# Changing a minibinder against the ChpT C-terminal domain-containing protein

The target was a histidine phosphotransferase ChpT C-terminal domain-containing protein from Rhodobacterales, possibly just one domain of it. The site was a mostly helical surface with both nonpolar and charged side chains, faced by the two helices of an 80-residue minibinder.

Target sequence: MPKDTTDLAALIGSRICHDLISPIGAISNGLELMSMGGTDSTSPEMQLINDSCVSAAARIRFFRIAFGSAGDAQRISQREVLAVLRDLDAGSRVKTDWQVTGDLPRHEVQLAFLVLMCIESTMPRGGSVVVHWSDGRFRIEGTSPRLTIQPELWSVLTDNAEDVEISPAMVQFALLRVLLRDTERTLACHPEDDRLLVVV

Starting binder: DDDDDDDDEFKKAFKKNLKKILKKTKKQIKLIDDWIDDLEDSDDDDDDDEEISKILIDVLKDEKDEIEDIIKLIKELIKQ

Folding the sequences together gives this model.
Amino acid sequence: MPKDTTDLAALIGSRICHDLISPIGAISNGLELMSMGGTDSTSPEMQLINDSCVSAAARIRFFRIAFGSAGDAQRISQREVLAVLRDLDAGSRVKTDWQVTGDLPRHEVQLAFLVLMCIESTMPRGGSVVVHWSDGRFRIEGTSPRLTIQPELWSVLTDNAEDVEISPAMVQFALLRVLLRDTERTLACHPEDDRLLVVV
Amino acid sequence: DDDDDDDDEFKKAFKKNLKKILKKTKKQIKLIDDWIDDLEDSDDDDDDDEEISKILIDVLKDEKDEIEDIIKLIKELIKQ
């Protein structure tokens, strides 16, 4: 676990840099290849640049919510959530089915997005996630033929474990724990053979 | 001294595609600026941690600088 707020912020910053370096670099590489050859609107280089632009924008929009500060008055529409997730799904092995209707307070969407990141970490070979909301609680279920669950990481959320090393790649566990404490919410994790249900 | 009309048509299509990419890349700058504005606005109302906002703003400014370099490259390619 990060020792203090500065350590947590450094982990978040490292995660942002890491996740944006690939799509930004792909744009640069595509442009460099195009400068060496002729042009074609359907070329593989143009497609790579387009896909990388969408990926970078989608990640920025997602991280603004997942890592951002939320005010009580700010709400996020279903349409906005669907747009962000659709663009992320296009470049991902994990597909998210957001079944929540209507608008939610930004801090609720933040909570759900952090849970999505935690569940995604259990599905290195891809899978699907379904998100439901009712009675002030999320039910978020990941399904994958091969789940990789690290019990120590999840104990940070379920048991408030303290002696767990957290890398930038797993920063969502540290931040989610802070949010659960600040909102006095609990998280339950129910792993099965090829499914993982999280209720928060 | 190349006066090949086919080259001129290819250059037109190339520039048109680069202008589309420039617009998409500028959108990334806007998204980052919006996020920085959120963090700075939270600082004015300060419920919590000003220190996290400062660190994140610095990271976002570094990413913005990298994207600005891409925009410069696109503009140079359009000029050719």

All structures and binding effects here were inferred by computation, not observed. Each trial was built on the best design so far, called the reference, and every change was to the binder.

## Trial 1: N17S and E66K

With N17S and E66K, the modelled complex seemed more loosely bound. In helix 1, serine kept the asparagine's contacts with target S41 and M46, while in helix 2, position 66 lost a faint touch on target I24. These small differences did not clearly explain the loss.

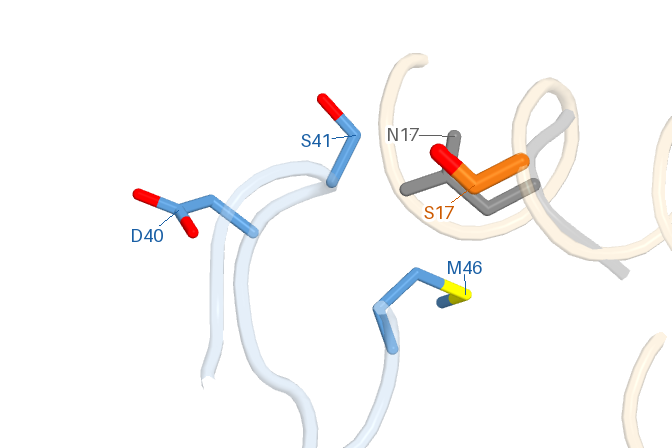
N17S near target D40, S41 and M46, with the old side chain gray, the new one orange and target residues blue. Each close-up shows one of several predicted models, with close polar atoms joined by dashes; some don't hold up in repeat predictions, and the text doesn't count them.

## Trial 2: D2P

D2P was evaluated for its effect on binding, and the prediction was neutral. Neither residue held a contact with the target. Proline usually disrupts helices, but probably cost little at the very start of helix 1.

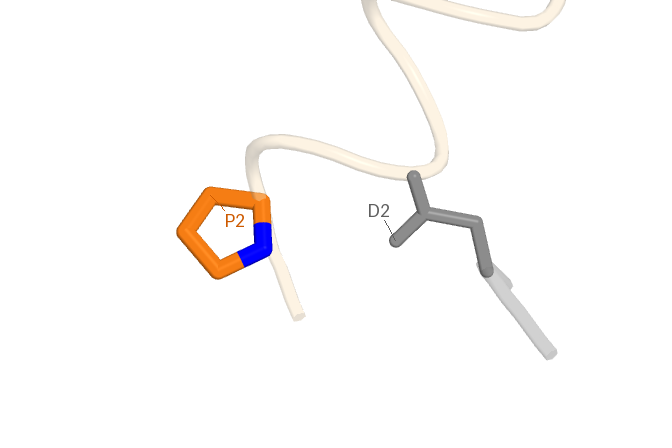
D2P, with the old binder laid onto the new pose and no target residue close enough to draw.

## Trial 3: L31N

In terms of predicted binding, L31N was a step backward. The helix 1 leucine had rested against target A57 and R61, whereas asparagine kept only R61, and binder I67 also lost target I24. A polar amide was probably a poor partner for the alanine's methyl group and the arginine's aliphatic stem.

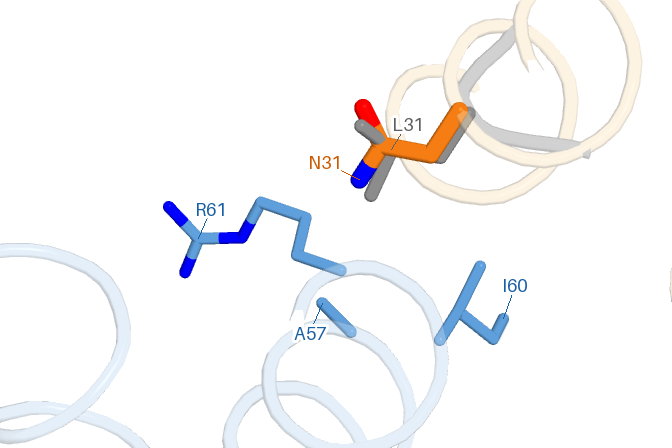
L31N beside target A57, I60 and R61.

## Trial 4: D48L and E63V

The variant carrying D48L and E63V was a stronger predicted binder and became the reference. In helix 2, L48 reached target T5, where aspartate had made no lasting contact, and V63 took over the glutamate's place against target L20. Binder K27 also no longer sat near the like charge of target R61. Added packing or removal of an acid from a greasy surface could have helped, but neither change was tested alone.

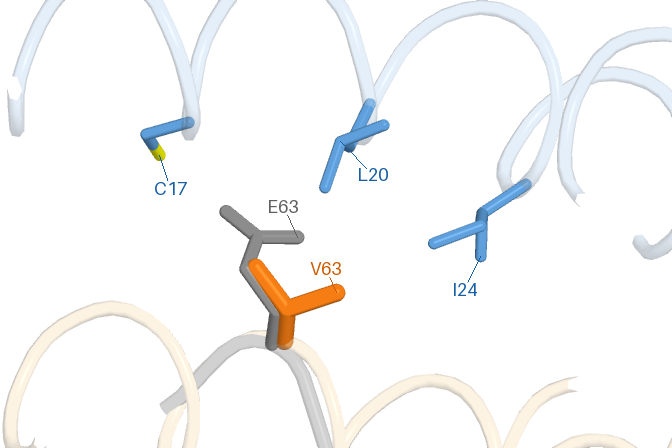
E63V with target C17, L20 and I24.

## Trial 5: L56V, V59N and L77V

Compared with the reference, the binder carrying L56V, V59N and L77V showed a loss of predicted affinity. V56 only grazed target I12 and I16, N59 kept target G13 and C17 but lost I16, and V77 gave up target L31 and S35. Thinner nonpolar packing along helix 2 was the likely cause.

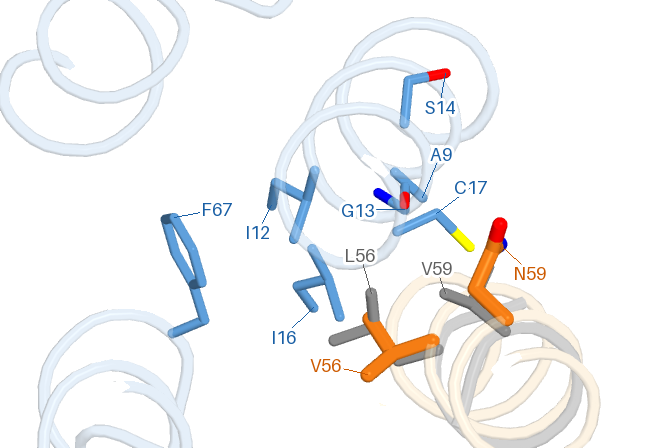
V59N and L56V among target I12, G13, I16 and C17.

## Trial 6: S53L

When it came to S53L, predicted binding stayed where it was. Neither side chain at this helix 2 position engaged the target, so the extra hydrophobic surface apparently found no partner. Binder L48 lost target T5 without evident cost.

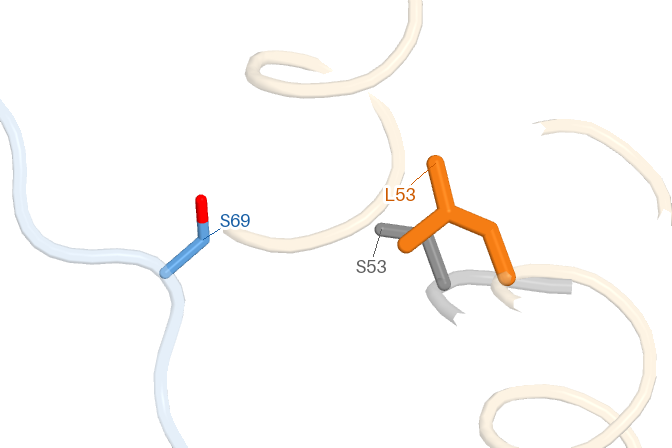
S53L near target S69.

## Trial 7: D34I and L77E

With D34I and L77E, the modelled complex seemed just as tightly bound. In helix 1, I34 settled against target R64, which aspartate had only brushed. In helix 2, E77 kept just a trace of contact with target S35, and both it and binder L73 lost target L31. A gain and a loss may have cancelled, or both may have mattered little.

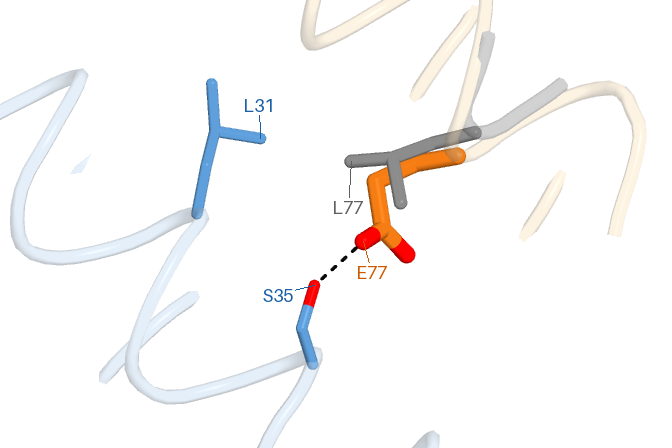
L77E beside target L31 and S35.

## Trial 8: F10L, I32M and E51F

The computed call on F10L, I32M and E51F was neutral. Position 10 lost target loop residues T39 and D40, and M32 met target I60 as isoleucine had. F51 stayed against target T6 without the glutamate's hydrogen bond, suggesting that neither that bond nor those loop contacts were essential.

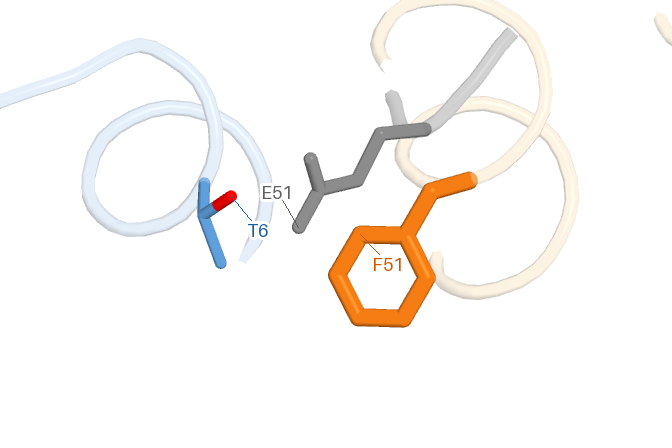
E51F next to target T6.

## Trial 9: D49R

For predicted binding, D49R was an improvement, and it was carried forward. Aspartate had made no stable contact, and arginine only skimmed target S69 and A70. Its helix 2 neighbours changed more: L48, I52 and I55 gained target L8, I12 and A10, respectively, while binder E51 lost its hydrogen bond to target T6 and binder L56 lost target I12. The benefit may have been indirect, with a positive charge helping this acidic stretch settle.

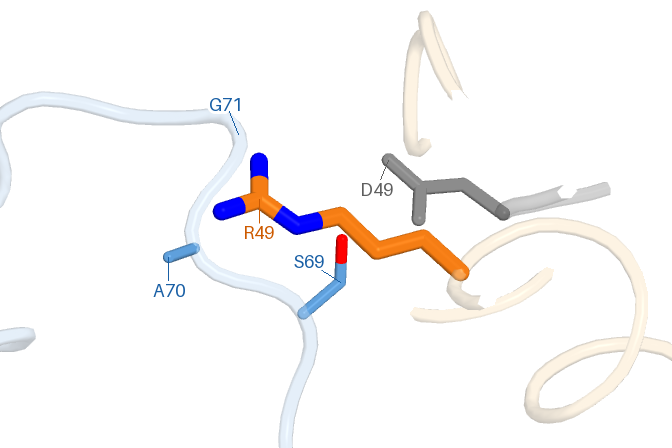
D49R near target S69, A70 and G71.

## Trial 10: E51A, L56I and V63M

The E51A, L56I and V63M variant was predicted to bind as effectively as the reference. Position 51 remained marginal. I56 added target I12 and F67 to the existing I16 contact, and M63 extended from target L20 to I21 and I24. Broader contact along helix 2 thus brought no net benefit.

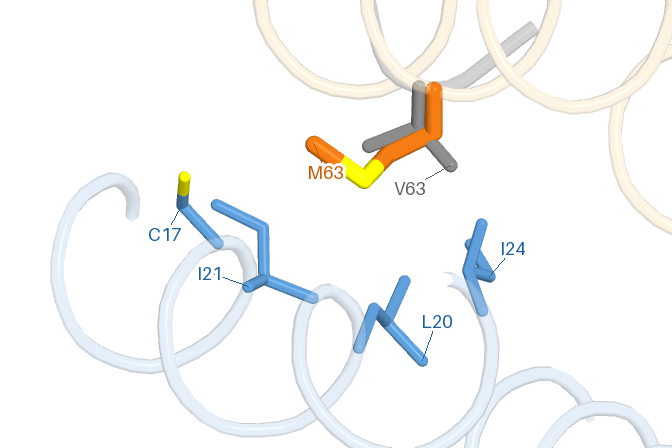
V63M with target C17, L20, I21 and I24.

## Trial 11: S42D

Against the reference, the binder carrying S42D showed no change in computed affinity. This loop position only grazed target S69 with either side chain. New contacts from binder F10 to target T39 and binder R49 to target S69 made no apparent difference.

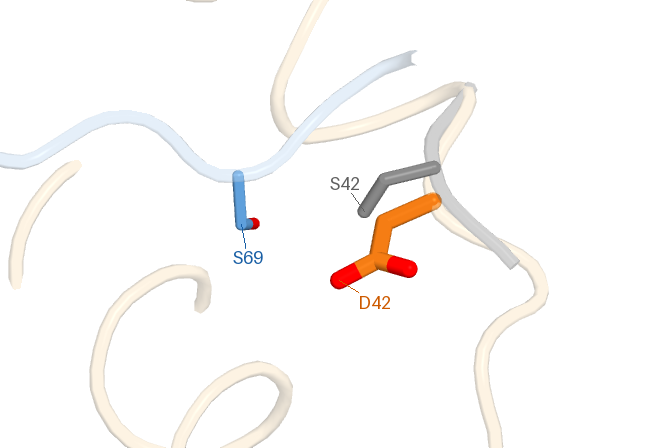
S42D near target S69.

## Trial 12: L48M, R49Q and I55D

As for L48M, R49Q and I55D, predicted binding got far worse. M48 lost target L8, Q49 lost a light touch on target A70, and D55 kept target A9 but not A10. Binder V59 and I70 also shed contacts, and new hydrogen bonds to target S69 and T6 did not compensate. A carboxylate against alanine was a plausible culprit, though the helpful arginine disappeared at the same time.

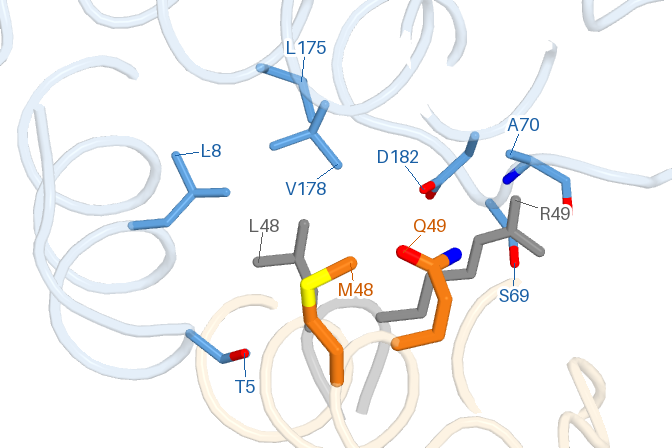
L48M and R49Q with target T5, L8, S69, A70 and V178.

## Trial 13: L18F and W35F

With L18F and W35F, both in helix 1, the modelled complex seemed more loosely bound. F18 made firmer contact with target L31 and M34, although binder F14 lost M34. F35 retained target F63 and R64 but missed I16, suggesting that the smaller ring could not span what tryptophan had covered.

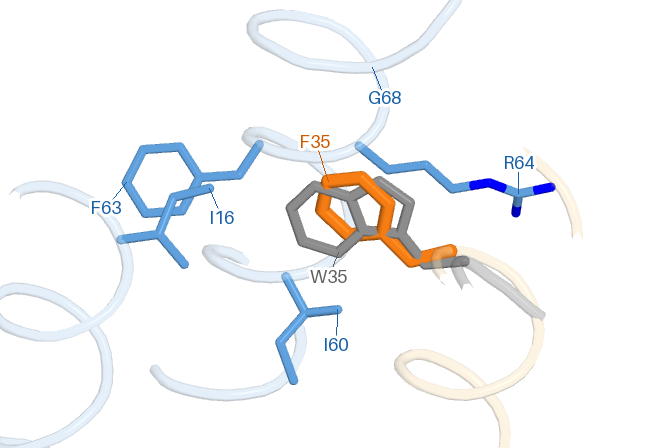
W35F among target I16, I60, F63 and R64.

## Trial 14: L48Y, I52S and L56M

L48Y, I52S and L56M were evaluated together, and the prediction was strongly unfavorable. Y48 kept target T5 but lost L8 and V178. S52 traded packing against target A9 and I12 for a hydrogen bond to the T5 backbone, and position 56 shifted from target I16 to I12. The polar bond probably could not repay the lost hydrophobic burial.

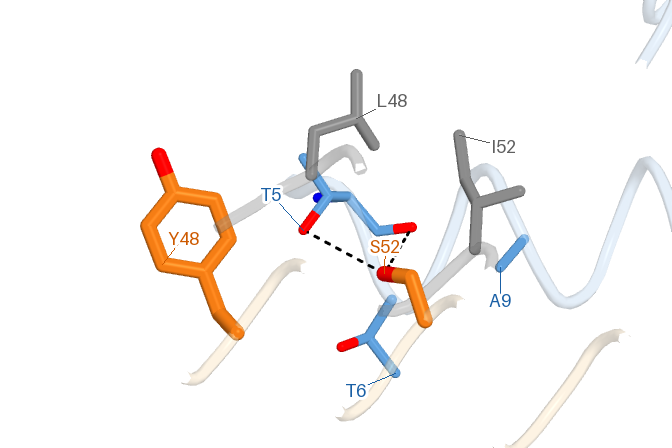
L48Y and I52S near target T5, T6 and A9, with the old binder laid onto the new pose.

## Trial 15: L56I and I67M

In terms of predicted binding, L56I with I67M was a step back. I56 again reached target I12, I16 and F67, and M67 stayed on target I24. Binder I70 lost target S28, while binder E51 and V63 gained contacts. Since L56I had appeared in a neutral trial, the longer, more flexible methionine was the likelier cause, but the contacts did not settle it.

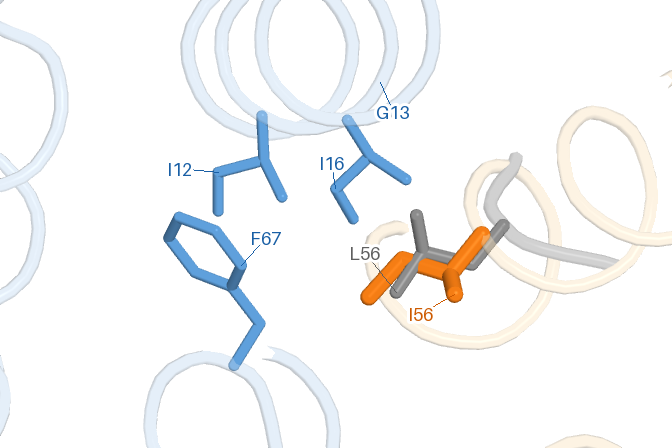
L56I with target I12, G13, I16 and F67.

## Trial 16: Q28I, L56I and I67V

The variant with Q28I, L56I and I67V was a stronger predicted binder and became the reference. In helix 1, glutamine had only brushed its surroundings, whereas I28 sat against target C53 and A57. I56 covered target I12 as well as I16, and V67 kept target I24, though binder L77 lost target L31. A nonpolar side chain plausibly suited the cysteine and alanine better, but the credit belonged to the set.

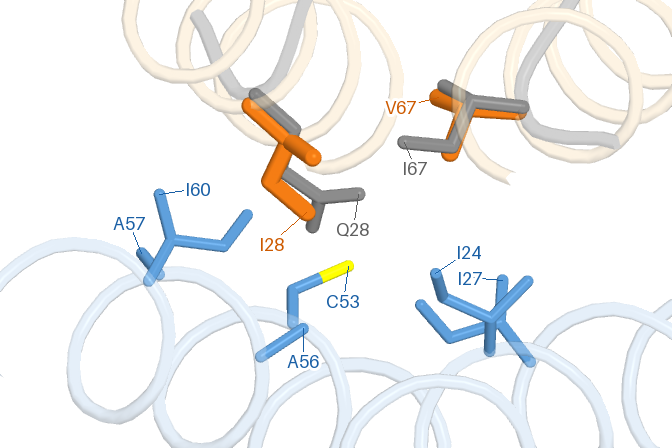
Q28I and I67V among target I24, I27, C53, A57 and I60.

## Trial 17: D38E

Relative to the reference, the binder carrying D38E showed no change in predicted affinity. The helix 1 aspartate had formed a salt bridge with target R64, and the longer glutamate reached target R106 too. Desolvation and lost flexibility may have offset the added attraction.

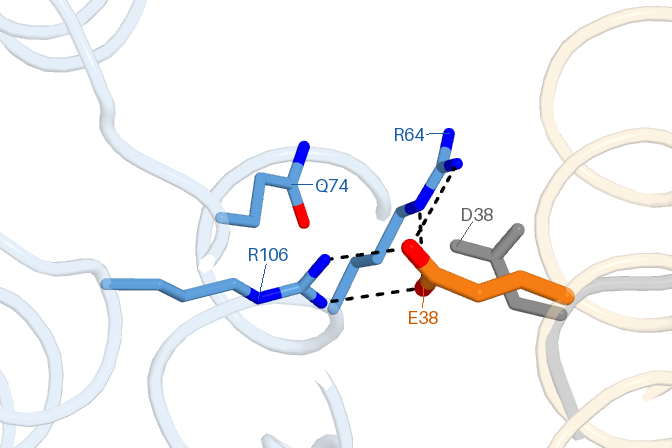
D38E near target R64, Q74 and R106.

## Trial 18: W35Y, D38E and V67K

When it came to W35Y, D38E and V67K, predicted binding got far worse. Y35 gained a hydrogen bond to the backbone of target F63 but lost target I16 and I60. E38 again bridged both target arginines, and K67 put a charged residue against target I24. Because D38E alone had been neutral, suspicion fell on the smaller ring, the lysine or both.

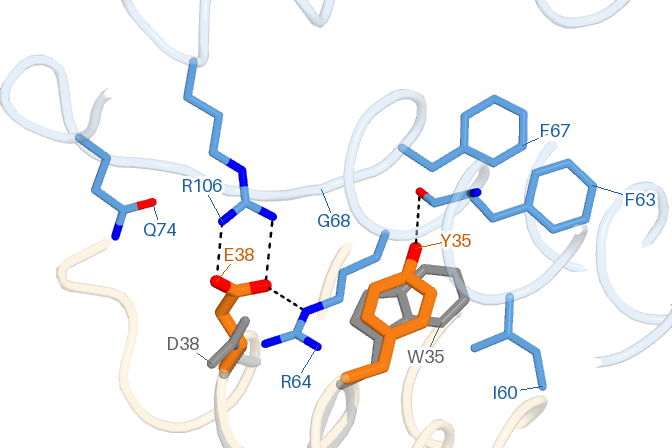
W35Y and D38E with target I60, F63, R64 and R106.

## The best design

The best design came from trial 16 and carried Q28I, D48L, D49R, L56I, E63V and I67V. It was predicted to bind far better than the start, with a confidently modelled interface.

Final binder: DDDDDDDDEFKKAFKKNLKKILKKTKKIIKLIDDWIDDLEDSDDDDDLREEISKIIIDVLKDVKDEVEDIIKLIKELIKQ

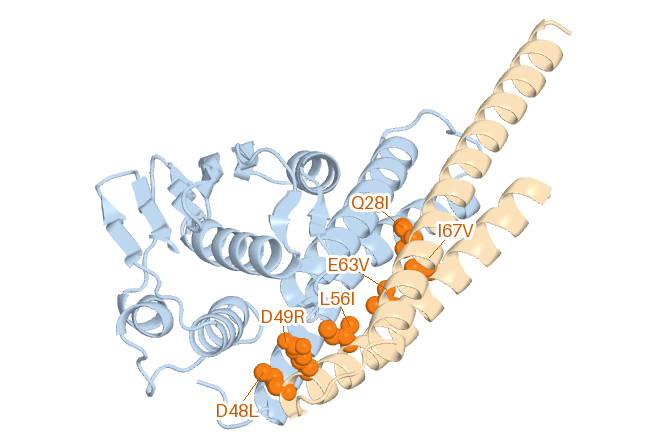
The whole final complex, with the target pale blue, the binder pale orange and side chains that differ from the start as orange spheres.

## What this target wants from a binder

The predictions favored an aliphatic stripe along binder helix 2. L48, I52, I55 and I56 covered the target helix from T5 to I16, and binder V59, V63, V67 and I70 continued across target G13 to S28. Arginine was preferred to aspartate at binder position 49, the only gain traced to a single change.

On helix 1, the favored design placed I28, L31 and I32 against target C53, A57, I60 and R61, with tryptophan at 35 spanning target I16, I60, F63 and R64. Binder K24 hydrogen-bonded to target N50, and either acid at binder position 38 paired with target R64.

The predictions argued against asparagine at binder position 31. Less directly, since the changes came in groups, they argued against smaller rings at 35, polar residues at 52, 55 and 59, and methionine or lysine at 67. Above all, they favored keeping well-fitted nonpolar packing over trading it for hydrogen bonds or salt bridges.